# A helical minibinder against a cyanobacterial PAP/fibrillin protein

The starting design was a minibinder of 63 residues in three helices, set against a PAP/fibrillin family protein from Cyanophyceae.

Target sequence: MREKARLLEAIAGQNRGLLSGEGDRAAIGEAIIRLEAENPTQRPTQRDDLLDGNWRLLYTTSQDLLNLGQFPLWTLGQIYQCVRTQTGRLYNVAEVSGLPYLEGVLSVRAKISPLSDERVSVKFDRRILALQRAIDYRNPEDFANKLEQENIGPAIDIPVDDNQLNWLDTTYLDEDLRIGRGSRGSIFVLTKN

Starting binder: MKDEIELYIALLEEVYEKDPDFREEIKKSLRIALRDLESESGNEEASEIYKKLKKLYKEFKRQ

Backbone model:
Amino acid sequence: MREKARLLEAIAGQNRGLLSGEGDRAAIGEAIIRLEAENPTQRPTQRDDLLDGNWRLLYTTSQDLLNLGQFPLWTLGQIYQCVRTQTGRLYNVAEVSGLPYLEGVLSVRAKISPLSDERVSVKFDRRILALQRAIDYRNPEDFANKLEQENIGPAIDIPVDDNQLNWLDTTYLDEDLRIGRGSRGSIFVLTKN
Amino acid sequence: MKDEIELYIALLEEVYEKDPDFREEIKKSLRIALRDLESESGNEEASEIYKKLKKLYKEFKRQ
């Protein structure tokens, strides 16, 4: 697993991509390609046992996620993807800080459906904003469970009518690491939490 | 599209209304934020955020 260690070393100082220049992104991109060539999982959309769970974001080229850290009142913390294969749901969960006692959690829920051995469709349908302390936020798994039970407490919960079909390819998957490539060209590297 | 600060203000209003035990924490945090934002003179975005949070703080103080 030399290529896996090389990728993890390459992204360690990049703060999920917030500190990456074009040269860094190119080098990380090449390390990703090398690791993808060693993908041990041939039909990742059929591996619910590997996909299911809570994933922590290690690196992304998504500008939408990276721009959250530029907001003056907020400091972006950890970003998670909670995958619930039994219900076909995915929860993006972002922790934010900045104001004392008013730490926030942002989430976008999506419906996911397999399109091929490596590709799922992604349709976002809810956007949630809450104060961590007001909802007794403990971890992303518990938070996703509260969302599924519709028992989250005081929160902003806005339906999203996303008529665009997006997709996400899983291009690498093992027991604790996943690489995804989105329909808009973004790359995501995640570790199982 | 939507201003993220407006959604955050709406969240604070929602929590303030629904959770009376959290009201003092919200007001305390707003005081800290307003103090810190005053020190960021020359930042146009911080100035707009300051105005919105100060309005919200005054509303909460009246209650």

The structures and binding effects described here, however plausible, were all computed rather than measured.

The binder's first helix lay along a largely hydrophobic surface. Its Leu11 rested on target Leu129, Ala130, Leu131, Ala155 and Ile156, its Tyr8 met target Trp74 and Leu99, and its Glu4 paired with target Arg127. The second helix ran beside the target loop from Leu99 to Leu102, and the third touched target Pro72 and Leu73. Each step applied a few swaps to the best design so far.

## The first helix and the target's strands

In step 1, the predicted verdict on I5W/Y8L/K18L was that binding worsened greatly. Binder Trp5 reached beyond target Phe71 to Pro72 and Leu73, but Leu8 kept only Trp74, giving up Leu99 and the tyrosine's hydrogen bond to the Leu102 backbone. Position 18 stayed peripheral. The losses at position 8 may have outweighed the tryptophan's added surface, and the starting design was retained.

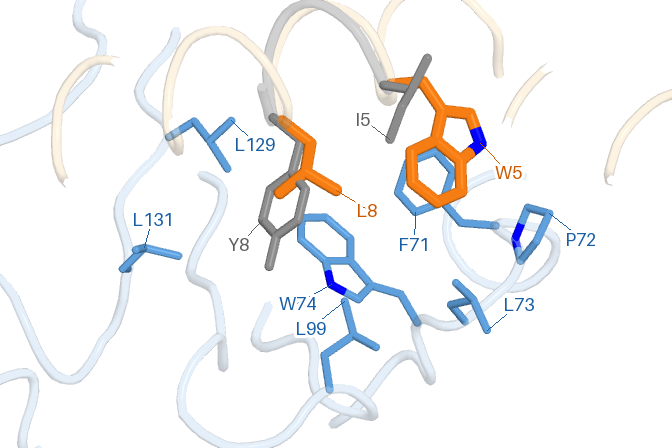
Y8L and I5W near target Phe71, Trp74 and Leu99, with old side chains gray, new ones orange and target residues blue. Dashes in these pictures mark polar contacts in a single prediction; the description keeps to bonds found in a majority of the models.

In step 2, the modelled interaction of the L11M/S29M variant lost a great deal of strength against the starting design. The variant could not be placed reliably, so its contacts were unknown. Binder Leu11 had sat amid the hydrophobic patch, and Ser29 had hydrogen-bonded to the backbone of target Pro100. A longer methionine could have crowded either site.

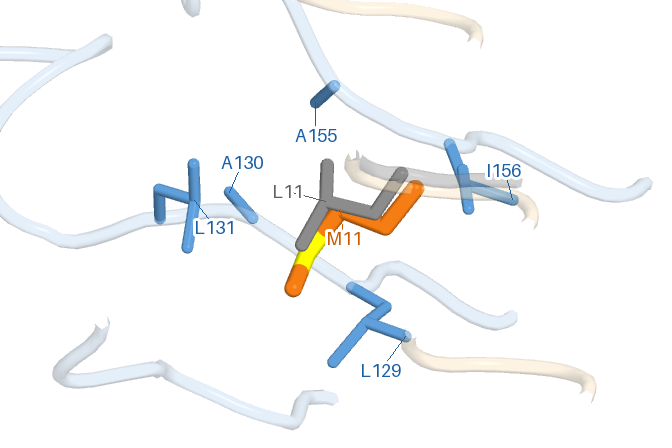
L11M beside target Leu129, Leu131 and Ile156.

After L11F/E14Y/E25L in step 3, the interface was predicted to be far less stable. Again no trustworthy pose emerged. Binder Glu14 had only grazed target Pro154 to Ile156, and Glu25 had leaned on target Tyr101. A rigid ring at the closely surrounded position 11 was a reasonable suspect, though it was not tested alone.

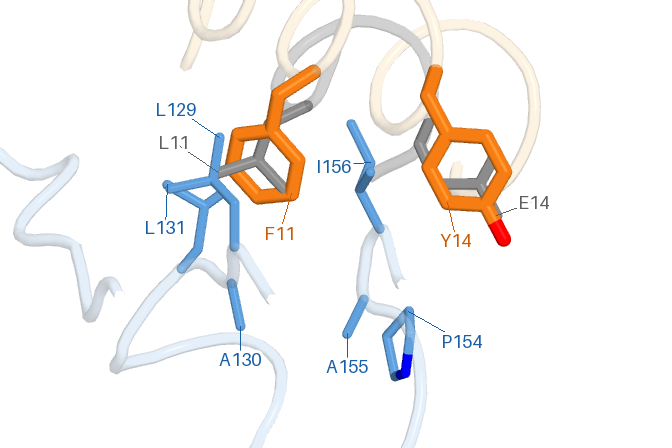
L11F and E14Y beside target Leu129, Leu131, Pro154 and Ile156.

In step 4, E4L/L7M made the design bind the target better in the prediction. Binder position 4 exchanged its salt bridge with target Arg127 for hydrophobic contact with Trp74 and Leu106. Where Leu7 had met only target Ile158, the flexible Met7 also reached Arg127, Ile128, Leu129 and Ile156. Binder Tyr8 added a hydrogen bond to the target's Leu99 backbone. Burying more nonpolar surface probably repaid the lost charge pair, and both swaps were carried forward.

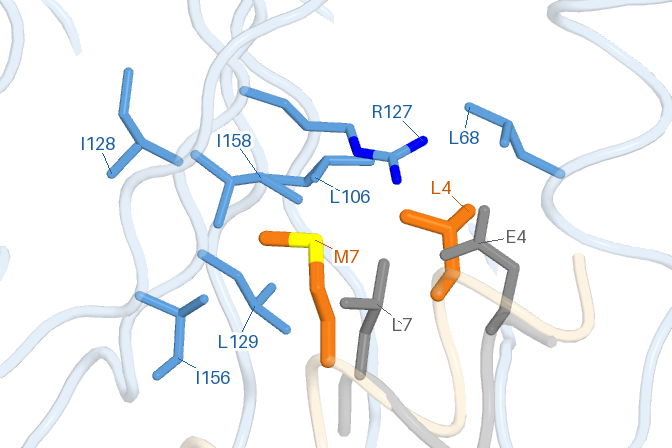
E4L and L7M among target Leu106, Arg127, Leu129 and Ile158.

With D3Y/Y8I included in step 5, the binder was expected to fall far short of the best design so far. Binder Asp3 had brushed target Arg127, while Tyr3 found no lasting partner. Ile8 touched target Phe71 and Trp74 but lost the tyrosine's reach to Gly98, Leu99, Leu129 and Leu131, along with its backbone hydrogen bonds. Those losses, or the removal of a negative charge near the arginine, may have been responsible.

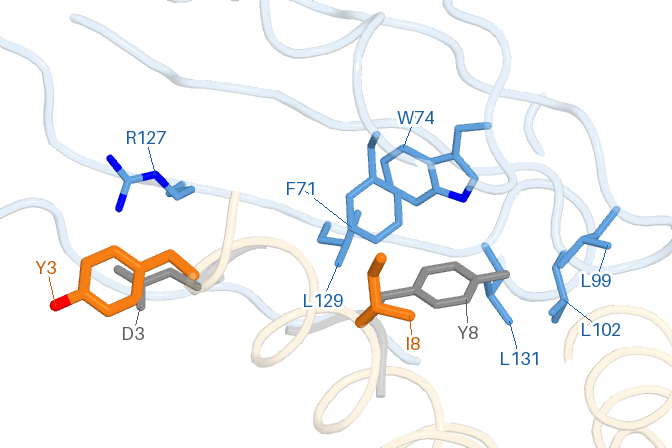
Y8I and D3Y with target Phe71, Trp74, Leu99 and Arg127.

## Around target Leu131, Leu99 and Pro72

For L11V/L12F/L30V in step 6, the computed verdict was much poorer binding. Binder Val11 kept the leucine's partners except target Ala155. Phe12 held on to target Leu131 but shifted from Leu99 to Leu102, and Val30 also left Leu99. Since binder Tyr8 lost its hydrogen bond to that same residue, a loosened hold around Leu99 was a plausible cause.

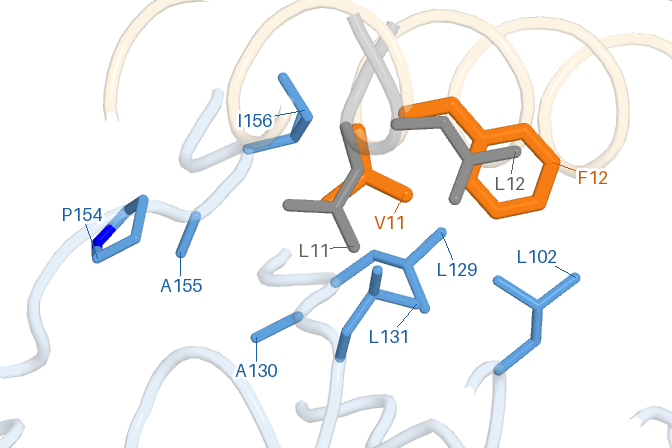
L11V and L12F near target Leu102, Leu129, Leu131 and Ile156.

In step 7, the I5L/E45K variant's predicted interaction lost strength against the best design so far. Binder position 5, by then resting on target Trp74, moved to Phe71. Glu45 had lain against target Phe71 and Pro72, whereas Lys45 made no lasting contact. Both swaps disturbed the fit to one target loop, and either could have carried the cost.

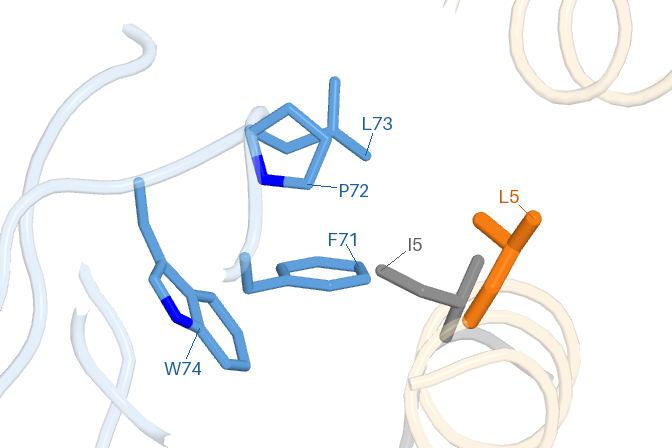
I5L beside the target loop from Phe71 to Trp74.

The modelled interface after L11V/A46W, in step 8, was about as stable as before. Binder Val11 again gave up only target Ala155, and Trp46, despite its size, touched just Pro72, as alanine had. Neither swap was kept, but valine's apparent tolerance here suggested that the trouble in step 6 lay at position 12 or 30.

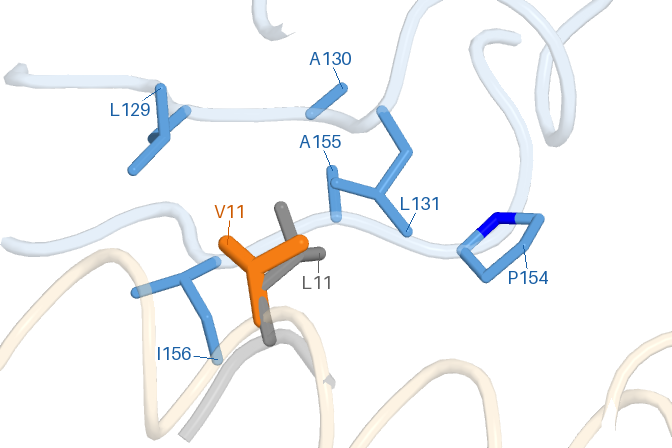
L11V against target Leu129, Ala130, Leu131 and Ile156.

In step 9, L12N/L37I made the design bind far worse by prediction, leaving it without a dependable pose. Binder Leu12 had nestled against target Leu99 and Leu131, while Leu37 had only skimmed Pro72. Burying an amide among leucines costs it hydrogen bonds to water without offering replacements, so asparagine seemed the likelier cause.

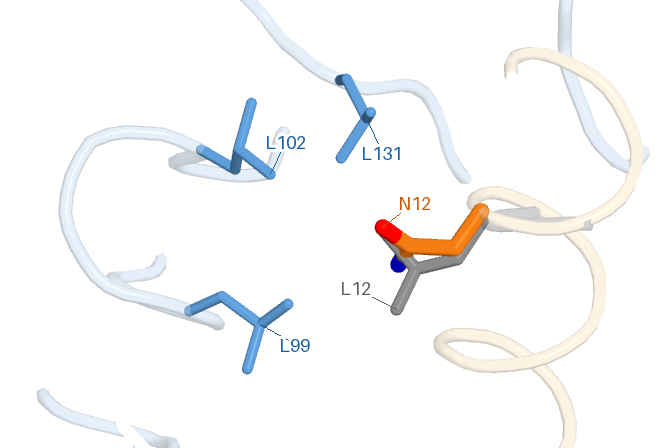
L12N, laid onto the earlier design's pose, near target Leu99, Leu102 and Leu131.

Carrying Y8I/A33L in step 10, the binder was predicted to underperform the best design so far by a wide margin. Binder Leu33 made fuller contact than alanine had, meeting target Leu73 and Leu99. However, Ile8 again lacked the tyrosine's hydrogen bonds, and binder Leu12 came away from target Leu99 and Leu131. The new packing apparently could not offset a less well seated first helix.

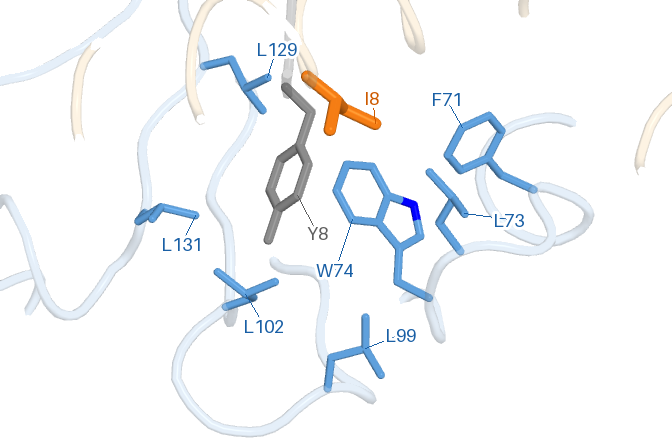
Y8I among target Phe71, Trp74, Leu99 and Leu131.

In step 11, the verdict on L12I/I49G was a steep drop in predicted binding. Binder Ile12 touched target Leu102 in place of Leu99 and Leu131, and Gly49 lost the contact with Pro72. Isoleucine branches closer to the backbone than leucine, so equal size need not mean equal fit. Glycine could also have destabilized the third helix.

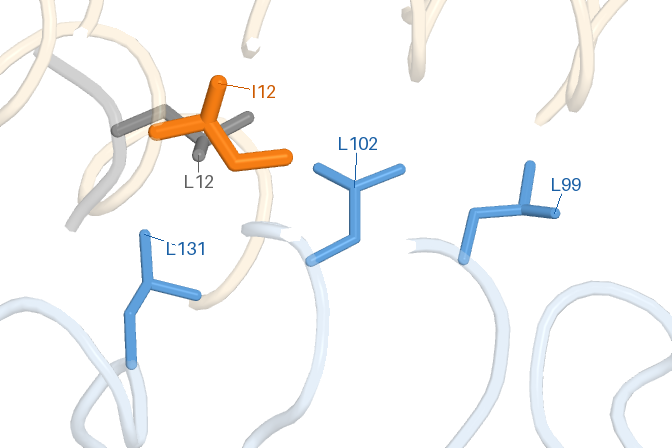
L12I with target Leu99, Leu102 and Leu131.

## The target backbone at Ala155 and Arg133

In step 12, the computed interaction of the L11V/E14K variant gained strength over the best design so far. Binder Val11 packed as in its earlier appearances. Glu14 had lacked a steady partner, whereas Lys14 hydrogen-bonded to the backbone of target Ala155. A lysine side chain can donate to a carbonyl oxygen, which a charged glutamate cannot. Because L11V had brought no gain in step 8, lysine was the likelier contributor, although it was never tried alone. Both swaps were kept.

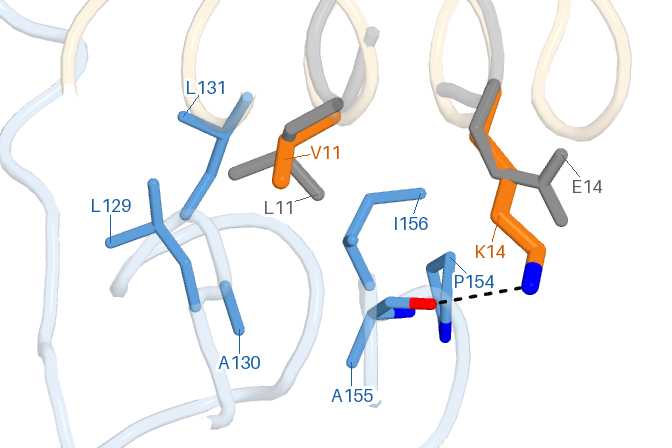
L11V and E14K beside target Leu131, Pro154, Ala155 and Ile156.

Following F22Y/L53Y in step 13, the predicted interface was about as stable as before. Binder Tyr22 preserved the ring's contacts with target Leu102, Arg133 and Ala134 and added a hydrogen bond to the Arg133 backbone. Tyr53 settled on target Leu99, which leucine had only brushed. The new hydrogen bond may simply have replaced one to water, and neither swap was adopted.

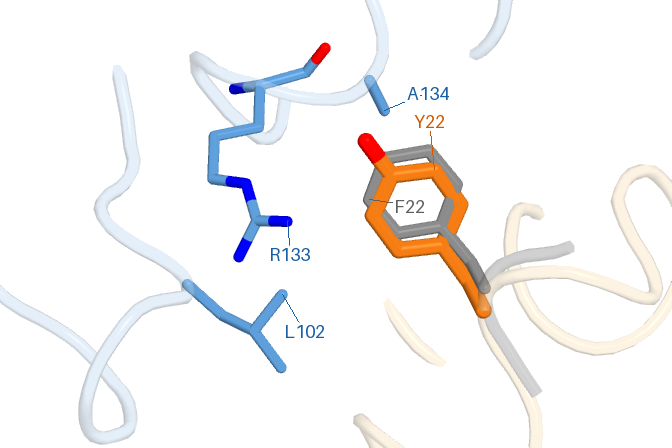
F22Y near target Leu102, Arg133 and Ala134.

## Between target Trp74 and Arg127

In step 14, L4E/E25R made the design bind the target worse in the model. Restoring binder Glu4 removed the packing against target Trp74 and Leu106 without recovering the original salt bridge to Arg127. Position 25 traded a salt bridge it had by then formed with target Arg133 for a hydrogen bond and packing with Tyr101. The result agreed with step 4 in favoring leucine at position 4, though the charge reversal may have contributed.

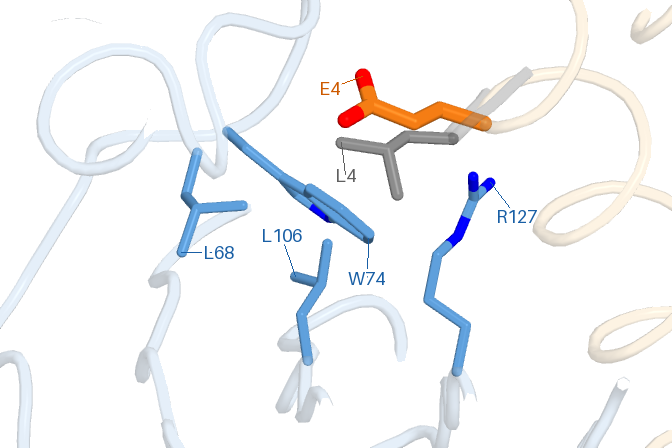
L4E among target Leu68, Trp74, Leu106 and Arg127.

With Y8A/D36Q in step 15, the binder was expected to trail the best design so far. Binder Ala8 scarcely reached target Leu129, and the tyrosine's broad packing and hydrogen bonds were gone. Gln36 gained a contact with target Leu73 that aspartate had lacked, seemingly too little to make up for the vacated space.

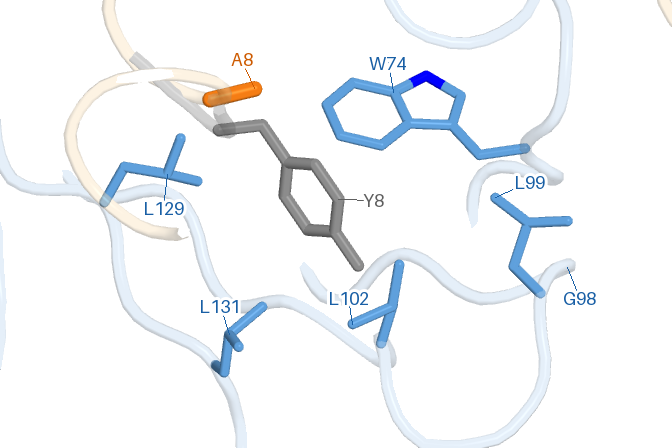
Y8A with target Trp74, Leu99, Leu102 and Leu129.

For M1D/Y8V/E40M in step 16, the predicted verdict was improved binding. Binder Asp1 gave up methionine's contacts with target Leu68 and Phe71 and formed a salt bridge with Arg127. Val8 lost the tyrosine's hydrogen bonds but fitted against target Phe71, Trp74 and Leu129. Met40 lightly touched target Pro72 and Leu73, where glutamate had had no steady contact.

All three swaps were carried forward, so Tyr8 was replaceable in this setting. Valine met Leu129, which leucine and isoleucine had not, and Asp1 paired with the arginine while Leu4 kept its hydrophobic contacts. Either feature may have helped, but their contributions could not be separated.

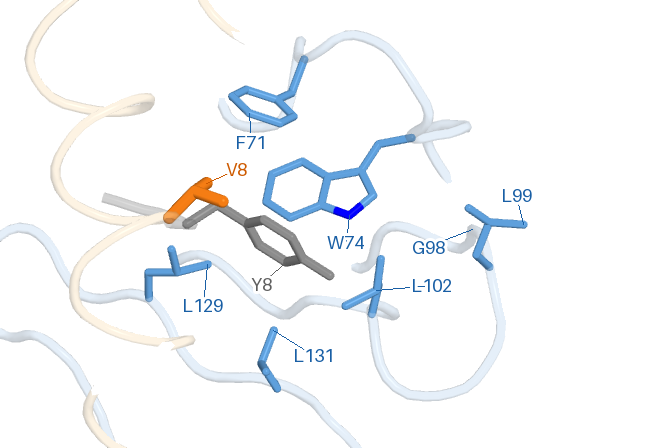
Y8V among target Phe71, Trp74, Leu99 and Leu129.

## The second helix and target Tyr101

In step 17, the F22M/E25G/F60L variant roughly kept the predicted strength of the best design so far. Binder Met22 retained target Tyr101 and Arg133 but lost Ala134, Gly25 drew back to a faint touch on Pro100 and Tyr101, and position 60 remained off the interface. This edge appeared tolerant, though the swaps were not kept.

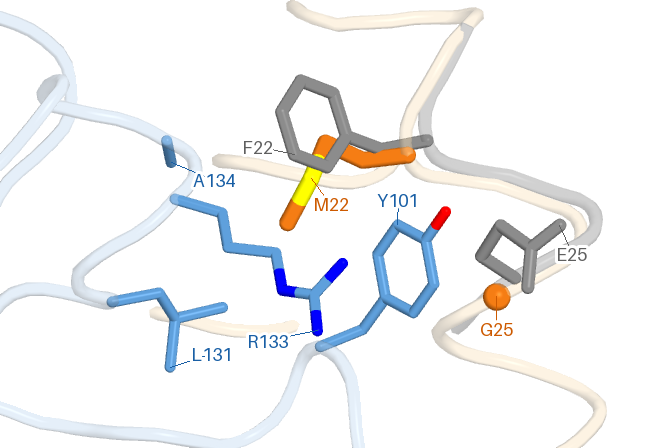
F22M and E25G beside target Tyr101, Arg133 and Ala134.

After A10F/E25A/L30A in step 18, the computed interface was far less stable. Binder Phe10 still touched target Ile156, Ala25 still touched Tyr101, and position 30 lost only a slight contact with Leu102. These contacts did not explain so large a fall. Crowding at position 10 or weaker packing within the binder at position 30 remained possibilities.

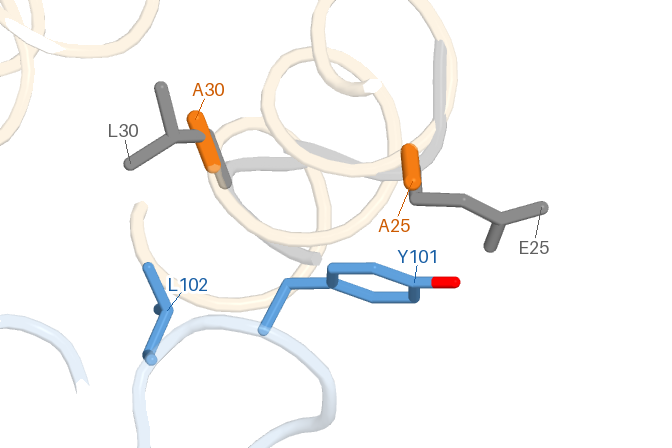
E25A and L30A near target Tyr101 and Leu102.

## The whole interface

The best design overall came from step 16. It carried M1D/E4L/L7M/Y8V/L11V/E14K/E40M and was predicted to bind far better than the start, with a confidently modelled interface.

Final binder: DKDLIEMVIAVLEKVYEKDPDFREEIKKSLRIALRDLESMSGNEEASEIYKKLKKLYKEFKRQ

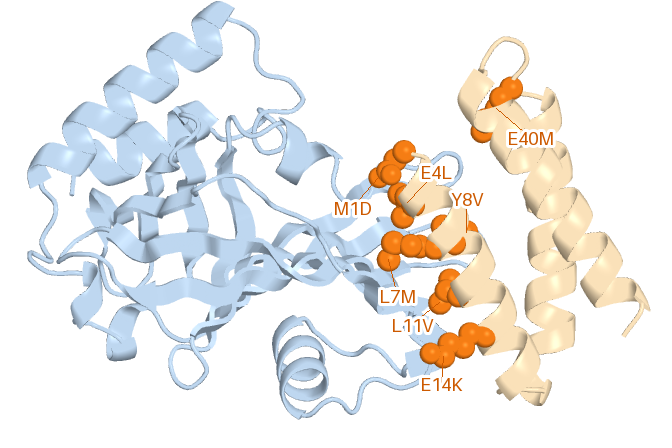
The final complex, with the target pale blue, the binder pale orange and side chains that differ from the start as orange spheres.

The predictions favored a first helix with a hydrophobic face of moderately sized side chains. Binder Leu4 and Val8 covered target Phe71 and Trp74, Met7 stretched across the strands bearing Arg127 and Ile158, and Val11 and Val15 covered the area around Leu131. Charged residues suited the two ends of this face, with binder Asp1 meeting target Arg127 and Lys14 meeting the Ala155 backbone. Binder Phe22 and Ser29 supported the interface along the target's Tyr101 loop, as did Glu45 and Ile49 at Pro72. Position 22 also accepted tyrosine or methionine.

The predictions went against designs with methionine or phenylalanine at binder position 11, with Glu4 restored, or with any tested replacement of Ile5, Leu12, Leu30, Glu45 or Ile49. At position 8 they favored tyrosine, or valine together with Asp1 and Met40, over the variants carrying leucine, isoleucine or alanine. Because every swap came with others, these preferences remained inferences. Overall, the models favored close nonpolar packing with polar partners at its ends, and added bulk or an extra contact was no assurance of a gain.